# Tuning a nanobody against an ArsR family regulator

The target is an ArsR family transcriptional regulator from Acetobacteraceae.

Target sequence: MGQSAPLTAEEDIRADMAKSILPSDDSEIELDAMMRNATLASQFLRCIANPHRLMVLCHLTHGEASVGQLERELGIRQAHLSQQLARLRQDGMVTTRRDSRTIYYSLGSEAAREVVALIYRLFCTAETGSAGGCG

Starting nanobody, numbered sequentially along its chain: QLQLVESGGGLVQAGGSMRLSCAASGTLGLFLVGWHRQAPGKQRELVAKIFNNMTDVDDSVKGRFTISRDNTKNTVYLQMNSLKVEDTAVYYCAATDISSGGKLYWGQGTQVTVSS

Here is the predicted structure of the unmutated complex.
Amino acid sequence: MGQSAPLTAEEDIRADMAKSILPSDDSEIELDAMMRNATLASQFLRCIANPHRLMVLCHLTHGEASVGQLERELGIRQAHLSQQLARLRQDGMVTTRRDSRTIYYSLGSEAAREVVALIYRLFCTAETGSAGGCG
Amino acid sequence: QLQLVESGGGLVQAGGSMRLSCAASGTLGLFLVGWHRQAPGKQRELVAKIFNNMTDVDDSVKGRFTISRDNTKNTVYLQMNSLKVEDTAVYYCAATDISSGGKLYWGQGTQVTVSS
Repeated sequence: MGQSAPLTAEEDIRADMAKSILPSDDSEIELDAMMRNATLASQFLRCIANPHRLMVLCHLTHGEASVGQLERELGIRQAHLSQQLARLRQDGMVTTRRDSRTIYYSLGSEAAREVVALIYRLFCTAETGSAGGCG
Repeated sequence: QLQLVESGGGLVQAGGSMRLSCAASGTLGLFLVGWHRQAPGKQRELVAKIFNNMTDVDDSVKGRFTISRDNTKNTVYLQMNSLKVEDTAVYYCAATDISSGGKLYWGQGTQVTVSS
């Protein structure tokens, strides 16, 4: 029966990554799968690796915001902020909703939320030993 | 428990186009989602992966196949253009929780048959 889903593809990829952590003589297939996943991860991180985009994302972990709110609270000029928001929207990091004539941005990526939370823990709380906002 | 339901497969003439859909029962935000295919008598192979809006498409179909997602519908798509008889296979959607190396979920598969 050639219709049953193979159960091993992603399980093999996970197992292959675990093997690459442990010393192994294993296959070029395992390395290829790891590199393909690393490429996707690298592309994702490049979308976040910009100070203004990171500040915007950190602010949005606290709730949605309009462009005007972001300008005031982050001190980023409107033209530059609009450019960064367009980039974030294109890459799926933020989503929008319209309320009358105002557009509100919010996080559109659970992965971005997790990365920003990690960055916050490493850079914003380590110096004080307590939780605080990055935005 | 995440469920994946594929649709959109069927018969198509060589040179034609087809779009497959993989609808998830929940959010795919922390999932690496991929399309795989298995042709008769062949091993399963990865076709394309997507994480967020970042994509990786296998070289054998690059330029002809595009993977995308609609987060409002929890759906991942595979657009297949310029189809060849060699693209005939059962296509499977798979999703893996990347945050924990966690559980793998598969769809039931959908048959794509490309006739000459």

Every binding verdict here comes from assessing predicted interfaces, so structures and outcomes alike are computed rather than measured.

## N52->Y and V57->Y

Problem: Would N52->Y with V57->Y leave predicted binding unaffected?

Solution: No, predicted binding drops sharply. In the starting CDR2, N52 rests against target F44 and hydrogen-bonds to target S109 and the D91 backbone, while V57 only grazes target R36. The mutant has no reliable binding pose. Tyrosine may be too bulky at 52, but neither mutation is tested alone.

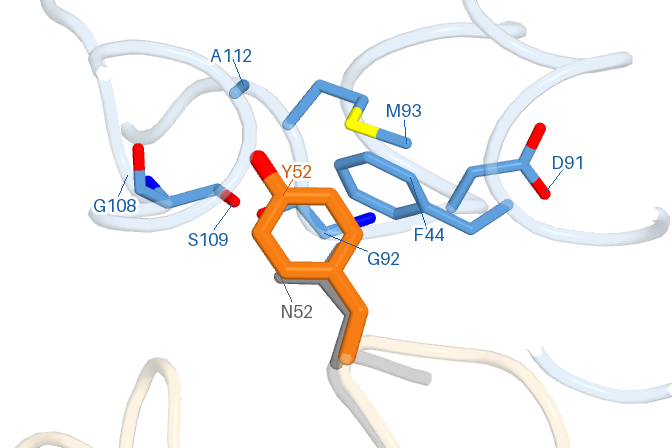
N52->Y is overlaid on the earlier pose near target F44, D91 and S109, with the old side chain gray, the new orange and target residues blue. Here and below, any dashes link polar atoms that lie close in one sampled model; only those that persist from model to model count as bonds in the text.

## L32->I and N52->L

Problem: Is L32->I with N52->L a predicted upgrade?

Solution: No, it is a large predicted downgrade. Binder L32 originally brushes target N37 and L40, and the mutant cannot be placed with confidence. Leucine cannot make the side-chain hydrogen bonds of binder N52, and perhaps nothing here compensates.

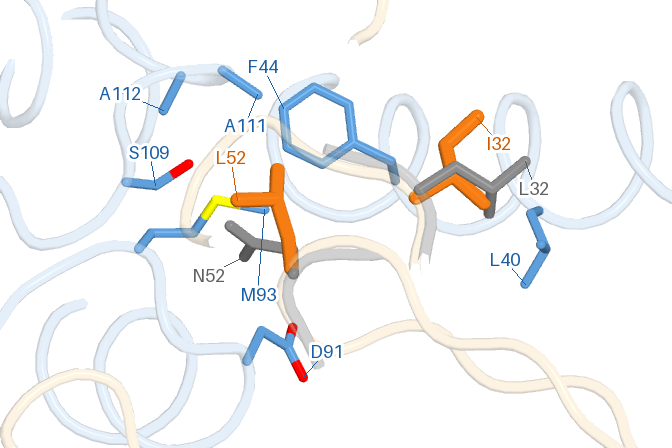
N52->L and L32->I are overlaid on the earlier pose near target L40, F44 and S109.

## L32->I and K103->R

Problem: Is the mutant with L32->I and K103->R expected to bind more strongly?

Solution: Yes, it is predicted stronger and becomes the working design. In CDR1, I32 packs against target N37, which leucine only brushed. Position 103, in CDR3, has no lasting contact before or after. Isoleucine's branching may fit better, though the credit cannot be divided.

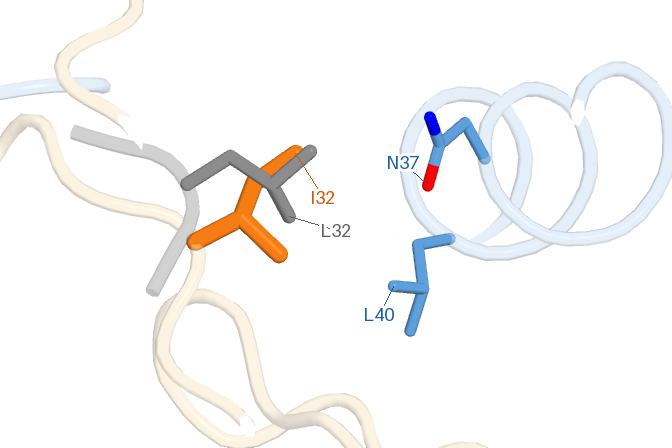
L32->I is shown beside target N37 and L40.

## G29->L and F51->H

Problem: Is the mutant with G29->L and F51->H predicted to be the better binder?

Solution: No, it is predicted worse. Binder F51 lies against target L40, F44 and A111. The mutant docks differently, with H51 merely skimming target I21 and CDR1's L29 meeting target F44 and G92, whereas the glycine grazed target E110 and A111. The more polar histidine probably suits the hydrophobic patch less well, though the new leucine may also redirect docking.

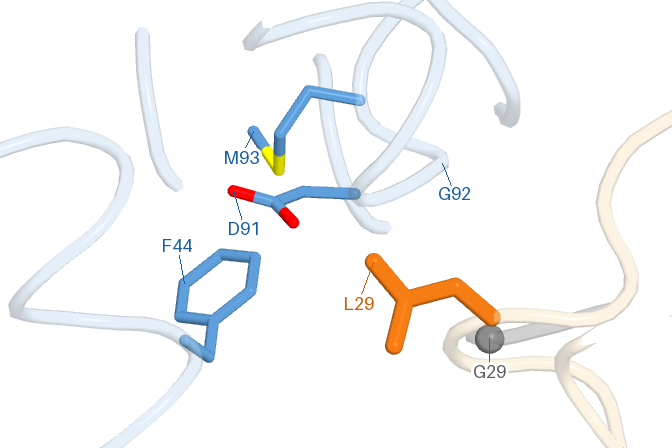
G29->L appears near target F44 and G92, with the old binder overlaid on the new pose.

## K49->D and L104->V

Problem: Is it true that K49->D with L104->V leaves predicted binding unchanged?

Solution: No, predicted binding falls steeply, and no convincing pose emerges. Binder K49 hydrogen-bonds to target N37 and leans on target L40, while binder L104 has no consistent contact. Short, negative aspartate can replace neither lysine's reach nor its hydrogen-bond donor, making it the likelier cause.

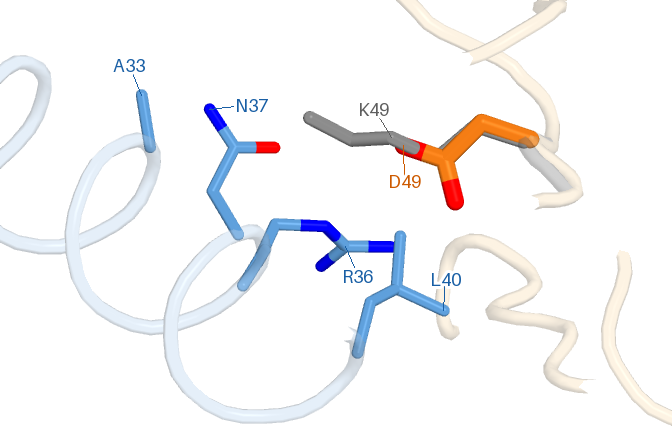
K49->D is overlaid on the earlier pose near target R36, N37 and L40.

## G29->Y and N53->Y

Problem: Is G29->Y with N53->Y an upgrade over the working design?

Solution: No, it is a severe predicted downgrade. Binder N53 hydrogen-bonds to the backbone of target Q90 and packs against target D91, while binder G29 has little contact. The mutant's placement is uncertain. Either added ring could crowd the interface.

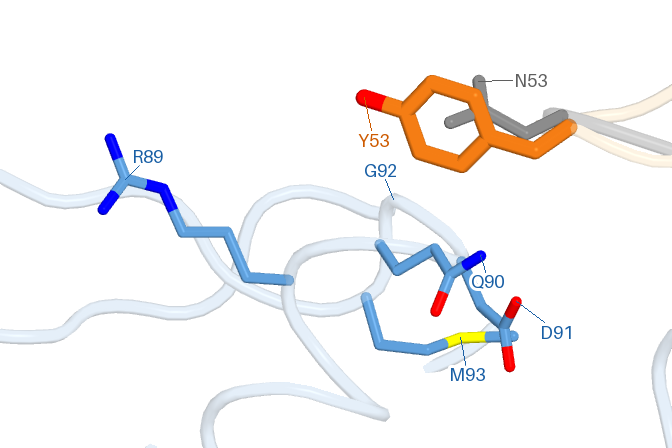
N53->Y is overlaid on the earlier pose near target Q90 and D91.

## N53->T and T55->W

Problem: Do N53->T and T55->W make a stronger predicted binder?

Solution: No, it is predicted far weaker, with no dependable pose. Threonine may fail to reproduce binder N53's bond to the target Q90 backbone. Alternatively, tryptophan may not fit where binder T55 lightly touches target L40 and Q43.

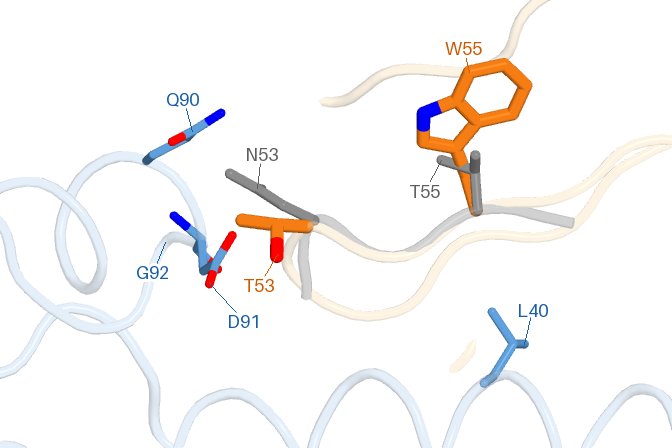
N53->T and T55->W are overlaid on the earlier pose near target L40, Q90 and D91.

## L30->D and N52->L

Problem: Is the mutant with L30->D and N52->L predicted to bind better?

Solution: Yes, it is predicted better and becomes the working design. Binder L30 simply packs against target E110 and A111. D30 keeps that packing and hydrogen-bonds to both their backbones and to target S109. These residues lie at the start of a helix, where exposed backbone NH groups typically welcome a carboxylate.

Binder L52 gives up asparagine's hydrogen bonds and nestles against target F44, G92 and S109. As the pose shifts, binder N53 gains a backbone-to-backbone bond with target D91, and binder F51 leaves target A111. Binder D56 trades its salt bridge with target R36 for contact with target T39.

N52->L fared badly in its earlier pairing, which suggests that leucine here depends on its context, plausibly on the D30 anchor.

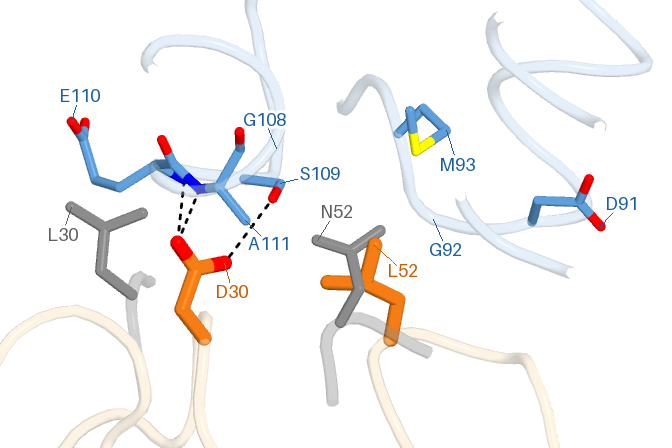
N52->L and L30->D are shown with target G92, S109, E110 and A111.

## I98->V and L104->T

Problem: Would I98->V with L104->T leave predicted binding unaffected?

Solution: Yes, predicted binding is essentially unaffected, despite a shifted pose. Binder I98 only grazes target A111, and valine loses that touch. Neither residue at 104 engages the target steadily, so these CDR3 side chains seem to contribute little. The working design stays.

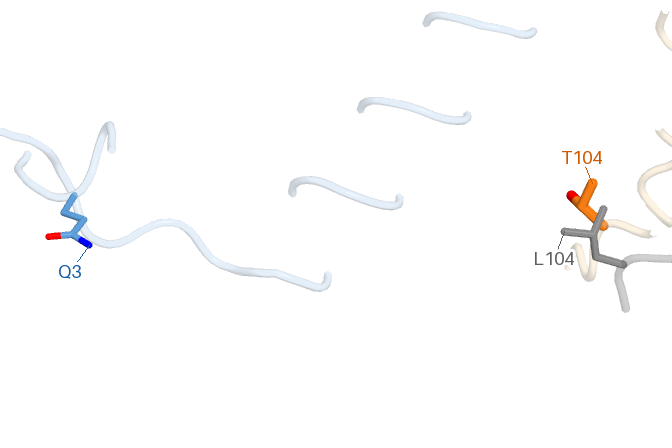
L104->T is shown with target Q3.

## D30->Y and D58->E

Problem: Is D30->Y with D58->E a predicted upgrade?

Solution: No, it is a large predicted downgrade. In a shifted pose, binder Y30 contacts target E110 and hydrogen-bonds to target E114, but the bonds to the start of the helix disappear. Binder position 58 has no stable contact either way, so losing the D30 anchor is the likely explanation.

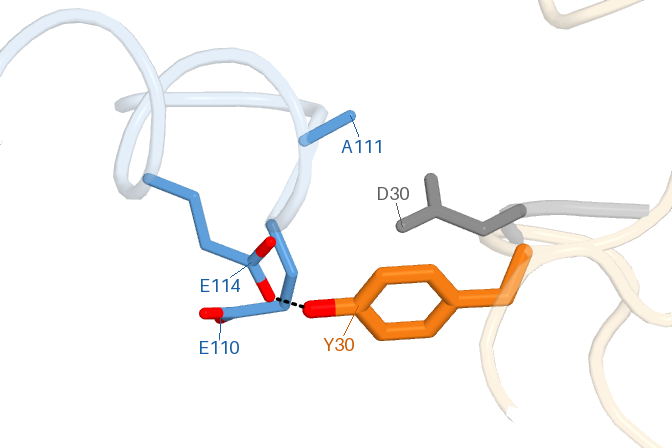
D30->Y appears near target E110, A111 and E114, with the old binder overlaid on the new pose.

## L52->N and M54->F

Problem: Do L52->N and M54->F make a stronger predicted binder?

Solution: No, it is predicted weaker. The pose moves, and binder F54 extends methionine's contacts with target Q43 and F44 to target C47, D91 and M93. However, binder N52 only skims the surface leucine packed against, without recovering its original hydrogen bonds. That loss may outweigh the ring's broader contact.

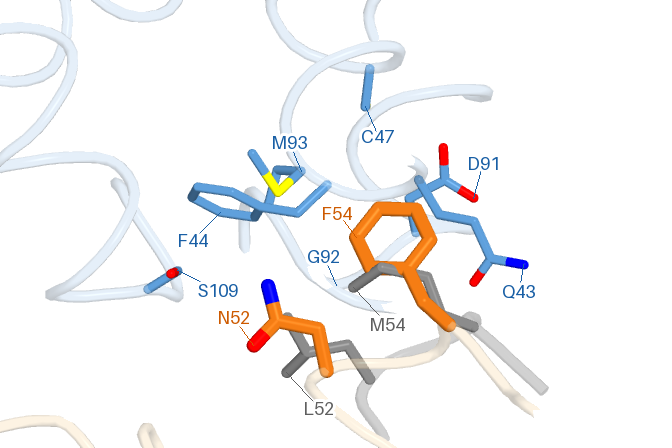
M54->F and L52->N are shown with target F44, C47, M93 and S109.

## L52->Y and M54->S

Problem: Is the mutant with L52->Y and M54->S predicted to be better?

Solution: No, it is predicted far worse and finds no trustworthy pose. Binder L52 and M54 both press against target F44. Tyrosine may again overfill position 52, while small, polar serine probably sacrifices methionine's packing.

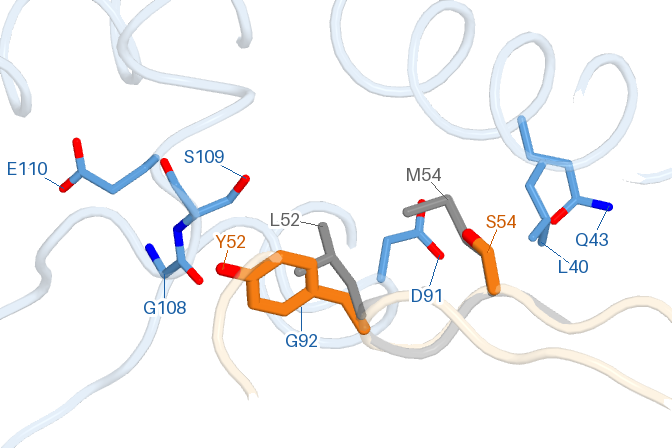
L52->Y and M54->S are overlaid on the earlier pose near target Q43, G92 and S109.

## L52->N and M54->L

Problem: Is it true that L52->N with M54->L leaves predicted binding unchanged?

Solution: No, predicted binding drops. Binder L54 adds contacts with target C47 and D91, but N52 again sits loosely. In the shifted pose, binder F51 loses target L40, and binder N53 loses its backbone bond to target D91. The mutation shared with the F54 mutant, L52->N, is the natural suspect.

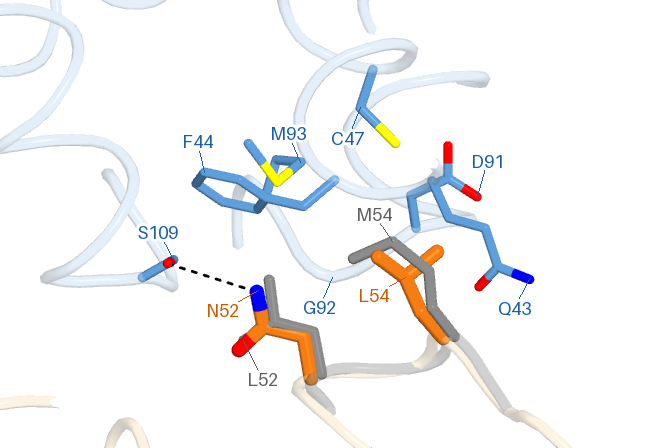
M54->L and L52->N are shown with target F44, C47, D91 and S109.

## M54->L and S99->L

Problem: Is M54->L with S99->L an upgrade over the working design?

Solution: Yes, it is a predicted upgrade, and both mutations are kept. The pose adjusts, with binder L54 retaining target Q43 and F44 and adding target C47 and D91. In CDR3, L99 settles against target E110 and A111, where serine had no firm contact. Both leucines plausibly bury more surface, but neither effect is isolated.

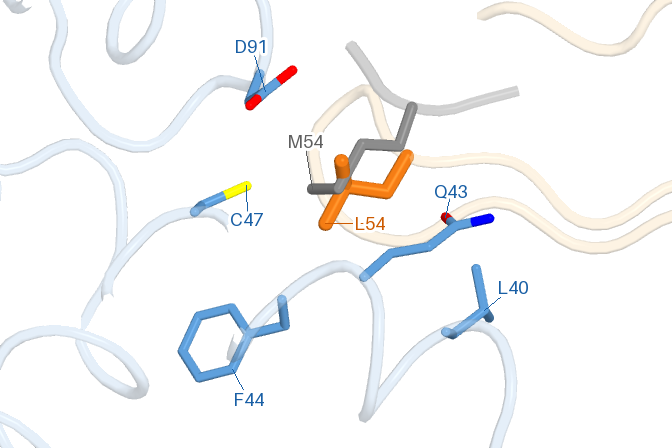
M54->L is shown with target Q43, F44, C47 and D91.

## D30->S and F51->L

Problem: Do D30->S and F51->L make a stronger predicted binder?

Solution: No, it is predicted far weaker. Binder S30 loses aspartate's bonds to target S109, E110 and A111. Binder L51 only brushes target L40 and F44, which the ring covered. The pose shifts and binder L99 reaches target E114, apparently too little to offset those losses.

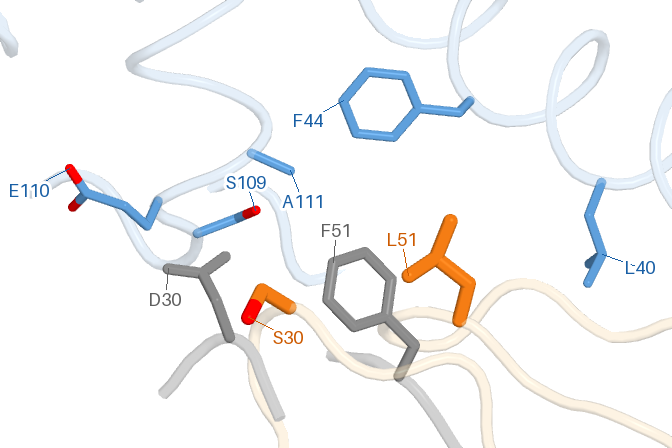
D30->S and F51->L are shown with target L40, F44, S109 and E110.

## D30->S and L54->F

Problem: Is the mutant with D30->S and L54->F predicted to bind better?

Solution: No, it is predicted worse. With a shift in pose, binder F54 adds target M93, and binder F51 and I98 gain target A111. Yet binder S30 merely grazes target S109. Extra packing seems unable to replace aspartate's hydrogen bonds, although phenylalanine may carry its own cost.

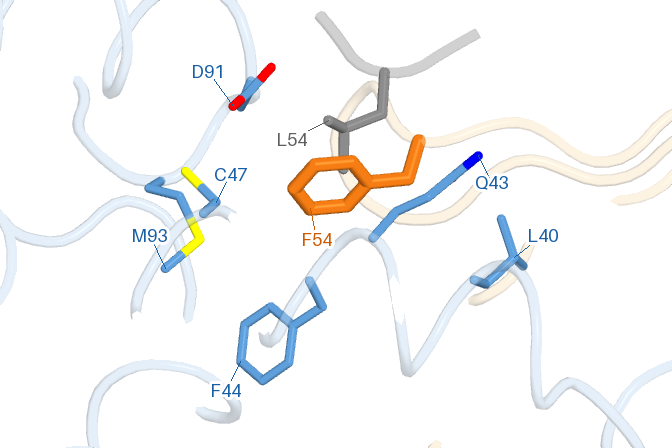
L54->F is shown with target F44, C47, D91 and M93.

## What this target wants

The best design carries L30->D, L32->I, N52->L, M54->L, S99->L and K103->R. It has a confidently modelled interface and is predicted to bind far better than the start.

Final sequence: QLQLVESGGGLVQAGGSMRLSCAASGTLGDFIVGWHRQAPGKQRELVAKIFLNLTDVDDSVKGRFTISRDNTKNTVYLQMNSLKVEDTAVYYCAATDILSGGRLYWGQGTQVTVSS

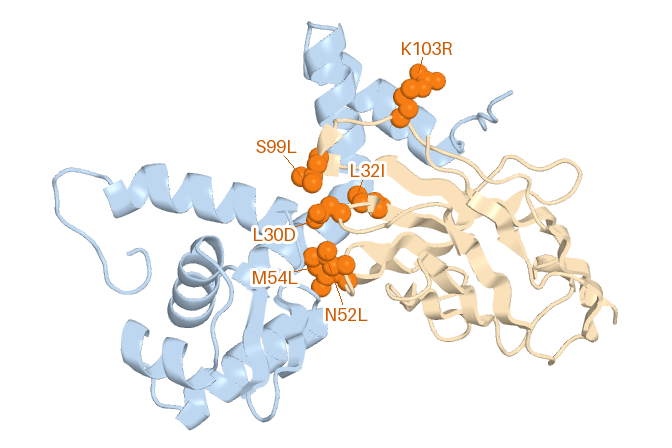
The final complex shows the target in pale blue, the binder in pale orange and the changed side chains as orange spheres.

The predictions favor a hydrophobic CDR2 center around target F44, with an aromatic F51 and leucines at binder positions 52 and 54. Binder I32 extends the packing to target N37 and L40, and binder L99 to target E110 and A111. Binder R103 has no evident interface role.

Around that center, they favor well-placed polar groups: binder D30 at the helix start by target S109, binder K49 reaching target N37 and the R36 backbone, and binder N53 against the backbone of target Q90 and D91. Leucine at 52 is favored only in designs that also carry D30.

Since the mutations come in pairs, individual blame is tentative. Still, the predictions argue against tyrosine at 52 or 53, aspartate at 49, serine at 54, and replacing binder D30 or F51, even when new contacts appear elsewhere.